# Shaping a nanobody against a bacterial thymidylate synthase

The starting design is a 125-residue nanobody that meets its target mainly through the CDR3 loop. Binder P102 and L104 form backbone hydrogen bonds with target N32 and G30, while W103 and W105 lie against a patch around target L29. F32 in CDR1 and T55 in CDR2 add contacts alongside.

The target is a bacterial protein annotated as thymidylate synthase, possibly just one domain of it: MRATADPQVMIRNVGQESVILDLKTERYLGLNEVGTRMWTAIVGAPSIQSAYDALVAEYEVDPKRLREDMEDLLRRLVEERLIALDPVSERVGNQSA

The starting nanobody is: QVQLQESGGGLVQPGGSLRLSCAASGLTSSIFAMGWFRQAPGKEREFVAMILWRTGITDYADSVKGRFTISRDNGKNTVYLQMDSLKPEDTAVYYCAASDSPWLWRGGADNFDSWGQGTQVTVSS

In silico complex, binder last:
Amino acid sequence: MRATADPQVMIRNVGQESVILDLKTERYLGLNEVGTRMWTAIVGAPSIQSAYDALVAEYEVDPKRLREDMEDLLRRLVEERLIALDPVSERVGNQSA
Amino acid sequence: QVQLQESGGGLVQPGGSLRLSCAASGLTSSIFAMGWFRQAPGKEREFVAMILWRTGITDYADSVKGRFTISRDNGKNTVYLQMDSLKPEDTAVYYCAASDSPWLWRGGADNFDSWGQGTQVTVSS
Repeated sequence: MRATADPQVMIRNVGQESVILDLKTERYLGLNEVGTRMWTAIVGAPSIQSAYDALVAEYEVDPKRLREDMEDLLRRLVEERLIALDPVSERVGNQSA
Repeated sequence: QVQLQESGGGLVQPGGSLRLSCAASGLTSSIFAMGWFRQAPGKEREFVAMILWRTGITDYADSVKGRFTISRDNGKNTVYLQMDSLKPEDTAVYYCAASDSPWLWRGGADNFDSWGQGTQVTVSS
């Protein structure tokens, strides 16, 4: 799975933290330092798994806690339509549906 | 791992003021936000106010905007709620809350993970 940021999302850094503005709804999302790195990894990596692997390699924190926080953020970002998820690759054979 | 201790509740007349305090202890270095919620008998818990810890950015429920003020003292790991122009509708148990989530919607309470035991505020004549 690969994440793409909605084109109507703006991000603003405040020190090592950030605020994301959704121009469609005019709602704000606050991100602390770790959350800002999660956002950058999620939207910049070739897959969600590679984003997770990069964050685990960079932080000296409990990998379980990091994964839970990242999954919660990802789920919410999809729910609020700030990102879209696409398959990285899929080989199409016979249509089954 | 964050413990929260509220104080300052009590009985006041309509139009009066109270100041609530909430001291945080334990793993306080991870706190991203602190805030206040309230619950009246027979009602759902509702958001009152919050403050982002490092930036000082605040948000309030519409029902208290202009009357309540949230503030912080980083040196004491303490958040305050100054409540002015109190109305009988403000009667509730007030809960302090803290979040260490990497993210938080402004105005929302989705990721508050630590809670105090609550302090009663009663506004009656």

Every structure and binding verdict here comes from computation, with nothing measured. Numbering runs sequentially along each chain, without an antibody numbering scheme. Substitutions are always in the binder, and each design is built on and compared with the best so far, called the reference.

## W105F+R106F

Binder W105 rests on target R27, L29, E80 and L82, while R106 only grazes Y28. Is W105F+R106F beneficial, detrimental or neutral?

It is predicted to be strongly beneficial and becomes the reference. F105 keeps the old contacts and adds target R76. F106 packs against target V19 and Y28 and hydrogen-bonds to the Y28 backbone. A ring probably suits this nonpolar strand surface better than arginine, though the two substitutions share the credit.

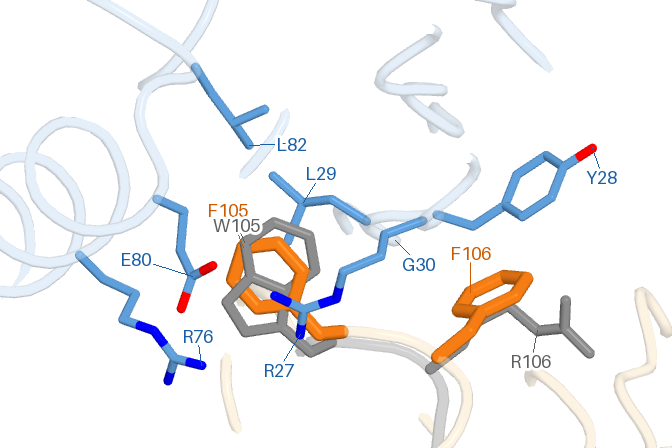
W105F+R106F is shown near target Y28, L29 and R76, with old side chains gray, new ones orange and target residues blue. Dashes in these pictures mark polar contacts in a single prediction; the description keeps to bonds found in a majority of the models.

## L52G+P102G

Binder L52 brushes target V19, and P102 bonds to the backbone of N32. Is it true that L52G+P102G would favor binding?

No, it is predicted to disfavor binding heavily. G102 keeps the backbone bond, but G52 makes no stable contact. Despite a new salt bridge from binder R54 to target E17, W103 loses target R76 and F106 loses V19. Two glycines may leave the loops too flexible.

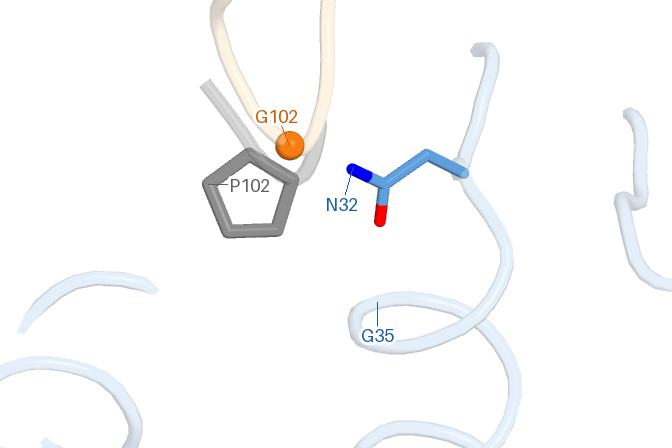
P102G is shown beside target N32 and G35.

## L104F+F105M

Binder L104 bonds to the backbone of target G30, and F105 spans R27, L29, R76, E80 and L82. Where should L104F+F105M rank against the reference?

Its predicted binding ranks far below. The backbone bond survives, but M105 misses target L82, and binder F106 trades V19 for L29. These modest changes do not fully explain so large a drop.

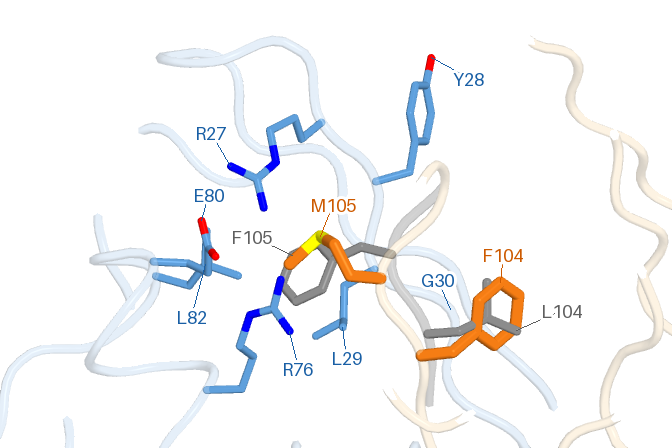
L104F+F105M is shown with target L29, G30 and L82.

## L104D+F105Y

Again, binder L104 pairs with target G30 and F105 covers the patch around L29. Does L104D+F105Y help, hurt or make no difference?

It is predicted to hurt badly, and no reliable binding pose emerges. Burying an aspartate's charge or a tyrosine's hydroxyl could be costly, but there are no dependable contacts to check this against.

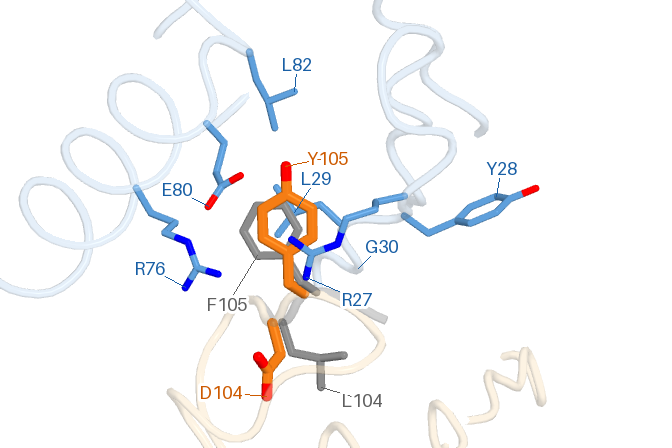
L104D+F105Y is shown with target L29, G30 and E80.

## L104P+F105M

Binder L104 holds target G30 through its main chain, next to the ring of F105 on L29. Would L104P+F105M strengthen binding?

No, binding is predicted to be much weaker, again with an uncertain pose. Proline lacks an amide hydrogen and restricts the backbone, which may disrupt pairing with the target strand.

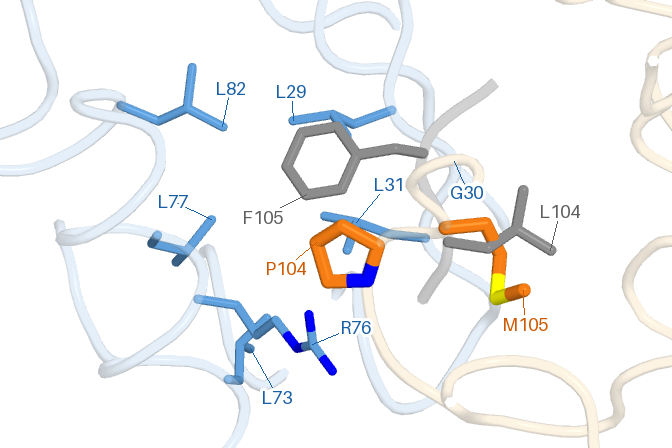
L104P+F105M is shown with target L29, G30 and L31.

## F32I+P102R

Binder F32 lies against target E17, G30, L31 and N32, and P102 bonds to the N32 backbone. Does F32I+P102R belong above, below or level with the reference?

The prediction puts it far below. R102 gains a salt bridge with target D69 and packs against N32 and V34, but I32 reaches only L31 and N32. Binder T55 and F106 also lose contacts. Losing the broad ring may outweigh the new charge pair.

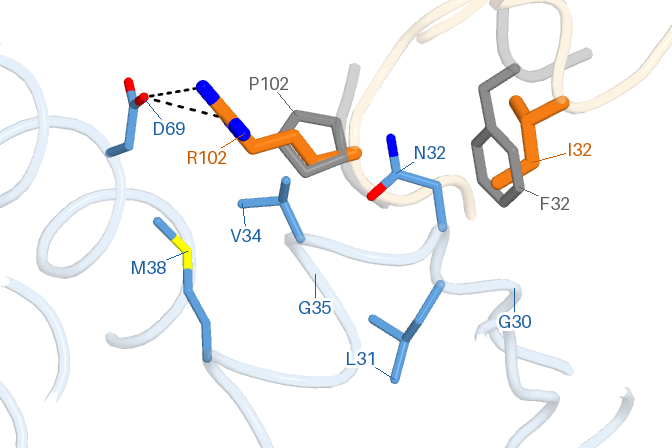
F32I+P102R is shown with target L31, N32, V34 and D69.

## F32G+D110Q

Binder F32 covers target E17 and G30 through N32, while D110 forms a salt bridge with R76. Is F32G+D110Q a gain, a loss or neutral?

It is a large predicted loss, with no trustworthy pose. Removing both a packing ring and a charge partner probably strips away too much support.

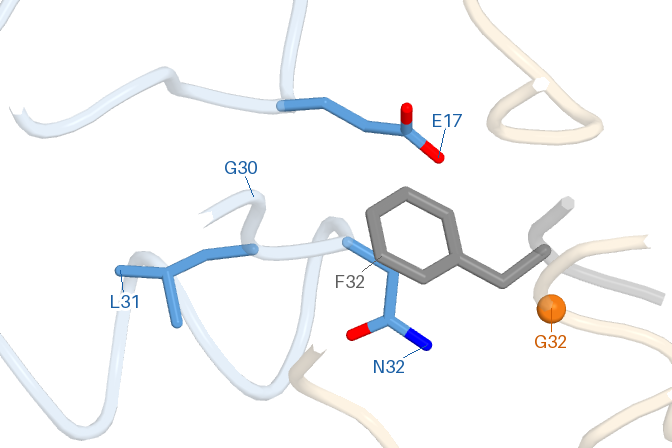
F32G is shown with target E17, G30, L31 and N32.

## I57V+W103L

Binder I57 skims target V14 and V19, and W103 sits on L29, L73 and R76. Is it true that I57V+W103L would improve binding?

No, predicted binding is essentially unaffected, so the reference stays. V57 only skims target V14. L103 contacts target L29, L31, L73 and L77, a natural setting for leucine, but binder F105 loses R76 and L82. Gains and losses may cancel.

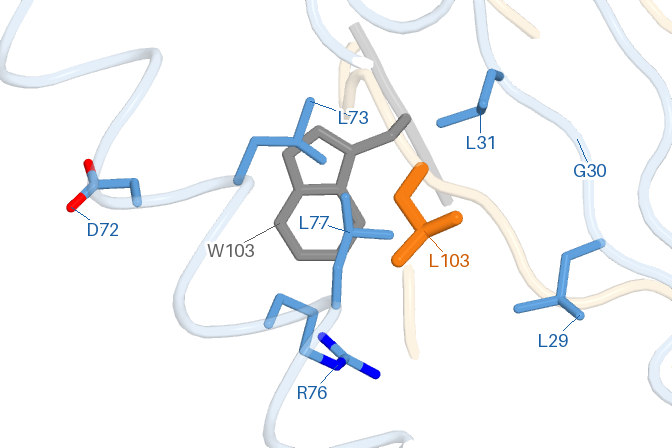
W103L is shown among target L29, L31, L73 and L77.

## F32N+I57G

Binder F32 packs against target E17, G30, L31 and N32, while I57 lightly touches V14 and V19. How should F32N+I57G rank?

It ranks far below the reference in predicted binding and finds no convincing pose. Every replacement of binder F32 has fared poorly, suggesting that the ring matters, although each came with a second substitution.

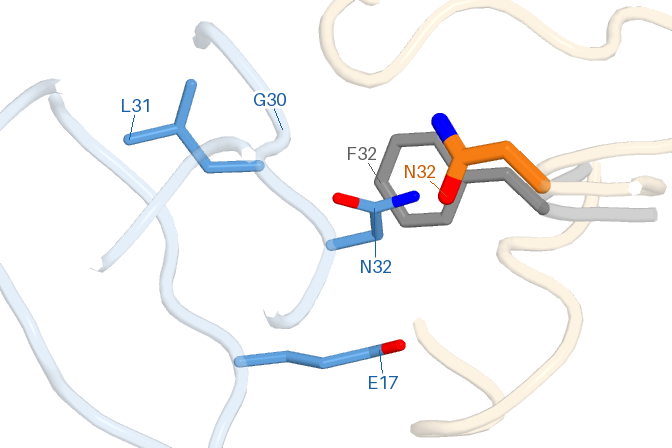
F32N is shown with target E17, G30, L31 and N32.

## G108D+N111D

Neither G108 nor N111 of the binder makes a lasting target contact. Is G108D+N111D helpful, harmful or neutral?

It is predicted to be helpful and becomes the reference. Both aspartates form salt bridges with target R76. Negative charge likely complements this arginine at the edge of the hydrophobic patch.

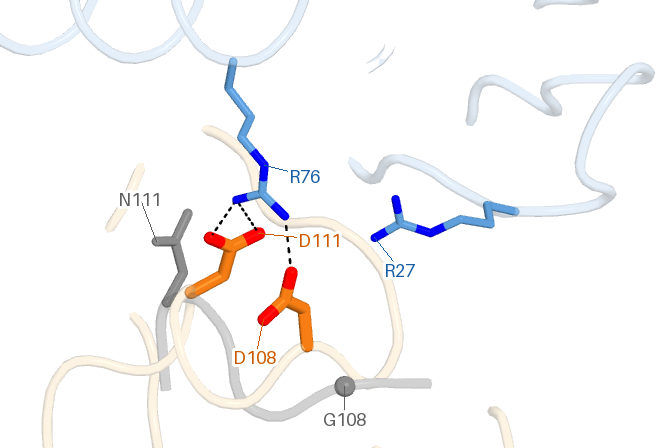
G108D+N111D is shown with target R27 and R76.

## P102H+W103L

Binder P102 bonds to the target N32 backbone and touches V34, while W103 rests on L29, D72, L73 and R76. Would P102H+W103L favor binding?

Yes, according to the prediction, and it becomes the reference. H102 keeps the backbone bond and adds hydrogen bonds to target N32 and D69. L103 settles among target L29, L31, L73, R76 and L77. Binder S101 gains a hydrogen bond to N32, while D108 moves from target R76 to R27. Since W103L was neutral alongside I57V, histidine's polar contacts may drive the gain, but the pair could also act together.

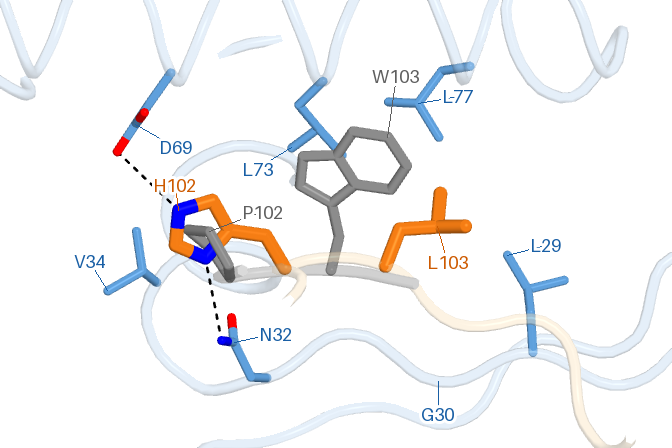
P102H+W103L is shown with target L29, N32, D69, L73 and L77.

## I57V+D108S

Binder I57 now packs against target V14, and D108 pairs with R27. Where does I57V+D108S stand against the reference?

It stands about level in predicted binding and is not kept. V57 shifts to target V19, and S108 has no stable contact. The salt bridge to R27 therefore seems dispensable.

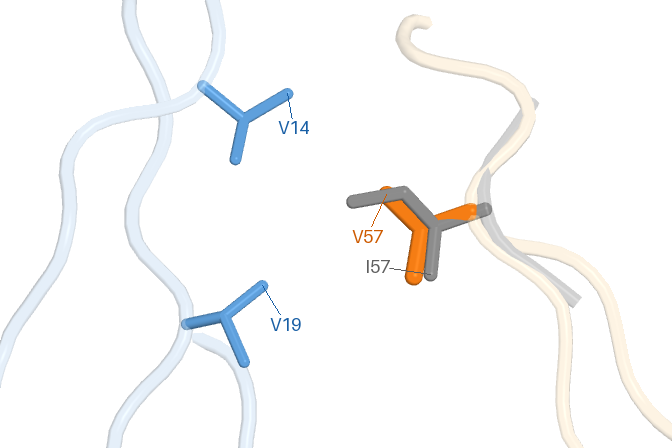
I57V is shown with target V14 and V19.

## S101K+F106K

Binder S101 hydrogen-bonds to target N32, and F106 lies across V19, Y28 and L29. Is S101K+F106K beneficial, detrimental or neutral?

It is predicted to be severely detrimental. The backbone hydrogen bonds persist at both positions, but K106 packs only against target Y28. Like the original arginine, lysine seems a poor match for this nonpolar surface, though K101 may contribute too.

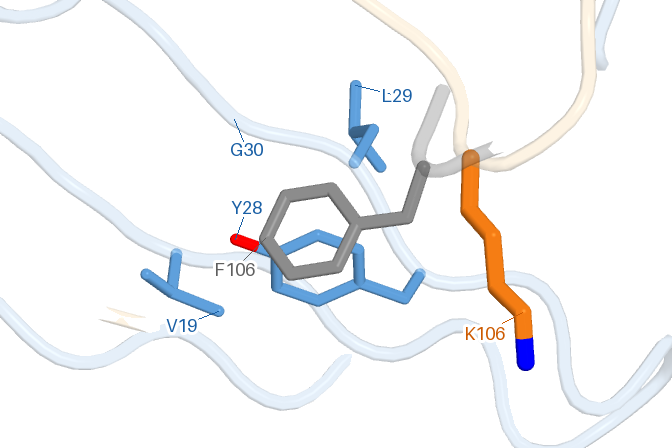
F106K is shown with target V19, Y28 and L29.

## S101G+L103Y

Binder S101 bonds to target N32, and L103 nestles among L29, L31, L73 and L77. Is it true that S101G+L103Y would favor binding?

No, it is expected to weaken binding greatly. The pose shifts, and Y103 leaves the leucines for target N32, V34, G35 and D69. Binder G101 scarcely reaches N32, and H102 rearranges its bonds there. Tryptophan fitted at 103, so size alone is an unlikely cause; the hydroxyl or the more flexible glycine may be responsible.

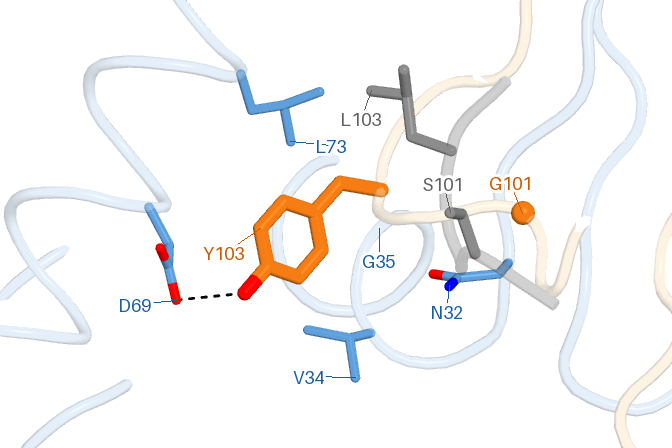
S101G+L103Y is shown near target N32, V34 and D69, with the old binder laid onto the new pose.

## R54T+D100L

Binder R54 leans on target E17, and D100 just reaches N32. How does R54T+D100L rank?

Its predicted binding is roughly level with the reference, which stays. T54 only brushes target E17, and L100 has no steady partner. Both positions appear peripheral.

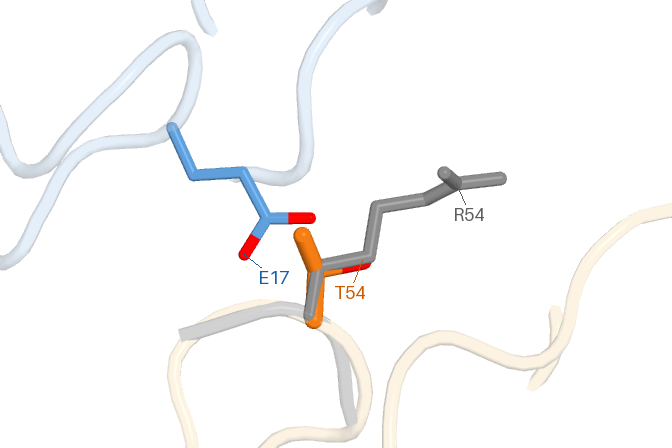
R54T is shown beside target E17.

## T55W+F105I

Binder T55 touches target V14 and E17, and F105 covers R27, L29, R76 and E80. Does T55W+F105I help, hurt or change little?

It is predicted to change little and is set aside. W55 adds packing against target G15 and a hydrogen bond to the V14 backbone. However, I105 misses target R76, and binder H102 loses D69. The new contacts may simply offset the lost ones.

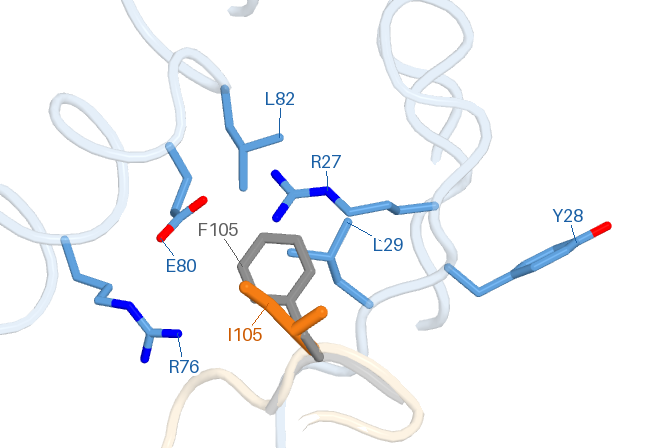
F105I is shown with target R27, L29, R76 and E80.

## L104M+D111R

Binder L104 bonds to the target G30 backbone, and D111 forms a salt bridge with R76. Would L104M+D111R improve binding?

No, it is predicted to impair binding sharply. M104 retains the backbone bond, but R111 places a positive charge against target R76, and binder F106 loses V19. Repulsion is a plausible cause, although every design that replaces L104 also fares badly.

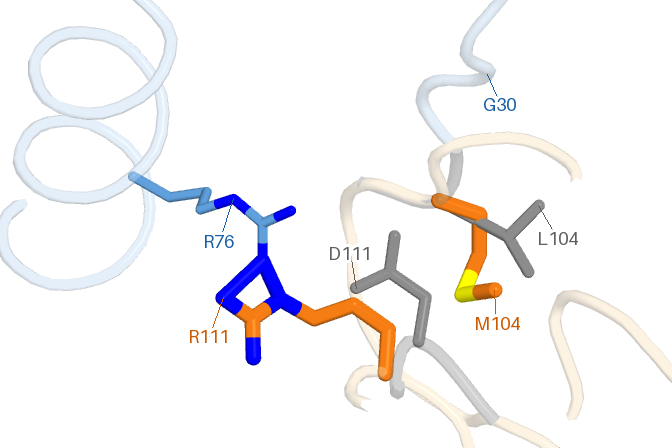
L104M+D111R is shown with target G30 and R76.

## The resulting design

The best design overall carries P102H+W103L+W105F+R106F+G108D+N111D. Its modelled interface is confident, and its predicted binding is far better than that of the start.

Its sequence is: QVQLQESGGGLVQPGGSLRLSCAASGLTSSIFAMGWFRQAPGKEREFVAMILWRTGITDYADSVKGRFTISRDNGKNTVYLQMDSLKPEDTAVYYCAASDSHLLFFGDADDFDSWGQGTQVTVSS

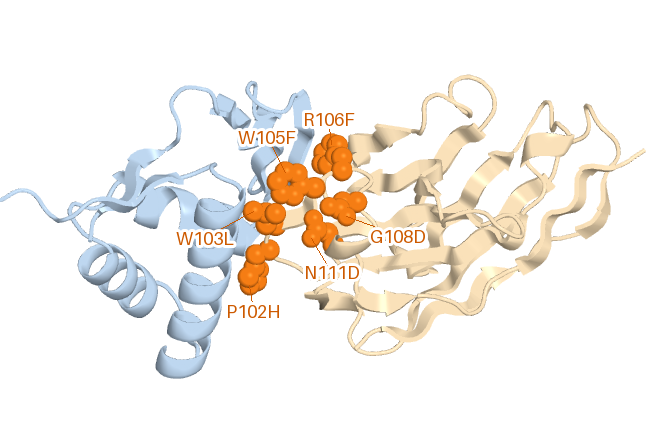
The whole final complex shows the target in pale blue, the binder in pale orange and the side chains that differ from the start as orange spheres.

## What this target wants

The predictions favor a CDR3 whose backbone pairs with target N32, G30 and Y28 through binder positions 102, 104 and 106. Around that spine they favor hydrophobic side chains: leucine at 103 among target L29, L31, L73 and L77, phenylalanine at 105 (or perhaps isoleucine), and phenylalanine at 106 over V19 and Y28. Binder F32 and L104 look worth keeping, though neither was changed alone.

At the edges, the predictions favor histidine at binder 102 for target N32 and D69, and acidic residues near target R76, notably binder D111. Binder positions 54, 55, 57, 100 and 108 appear more tolerant. The changes to avoid, each seen only within a pair, are positive charge at 106 or 111, tyrosine at 103, and glycine in place of loop residues that touch the target.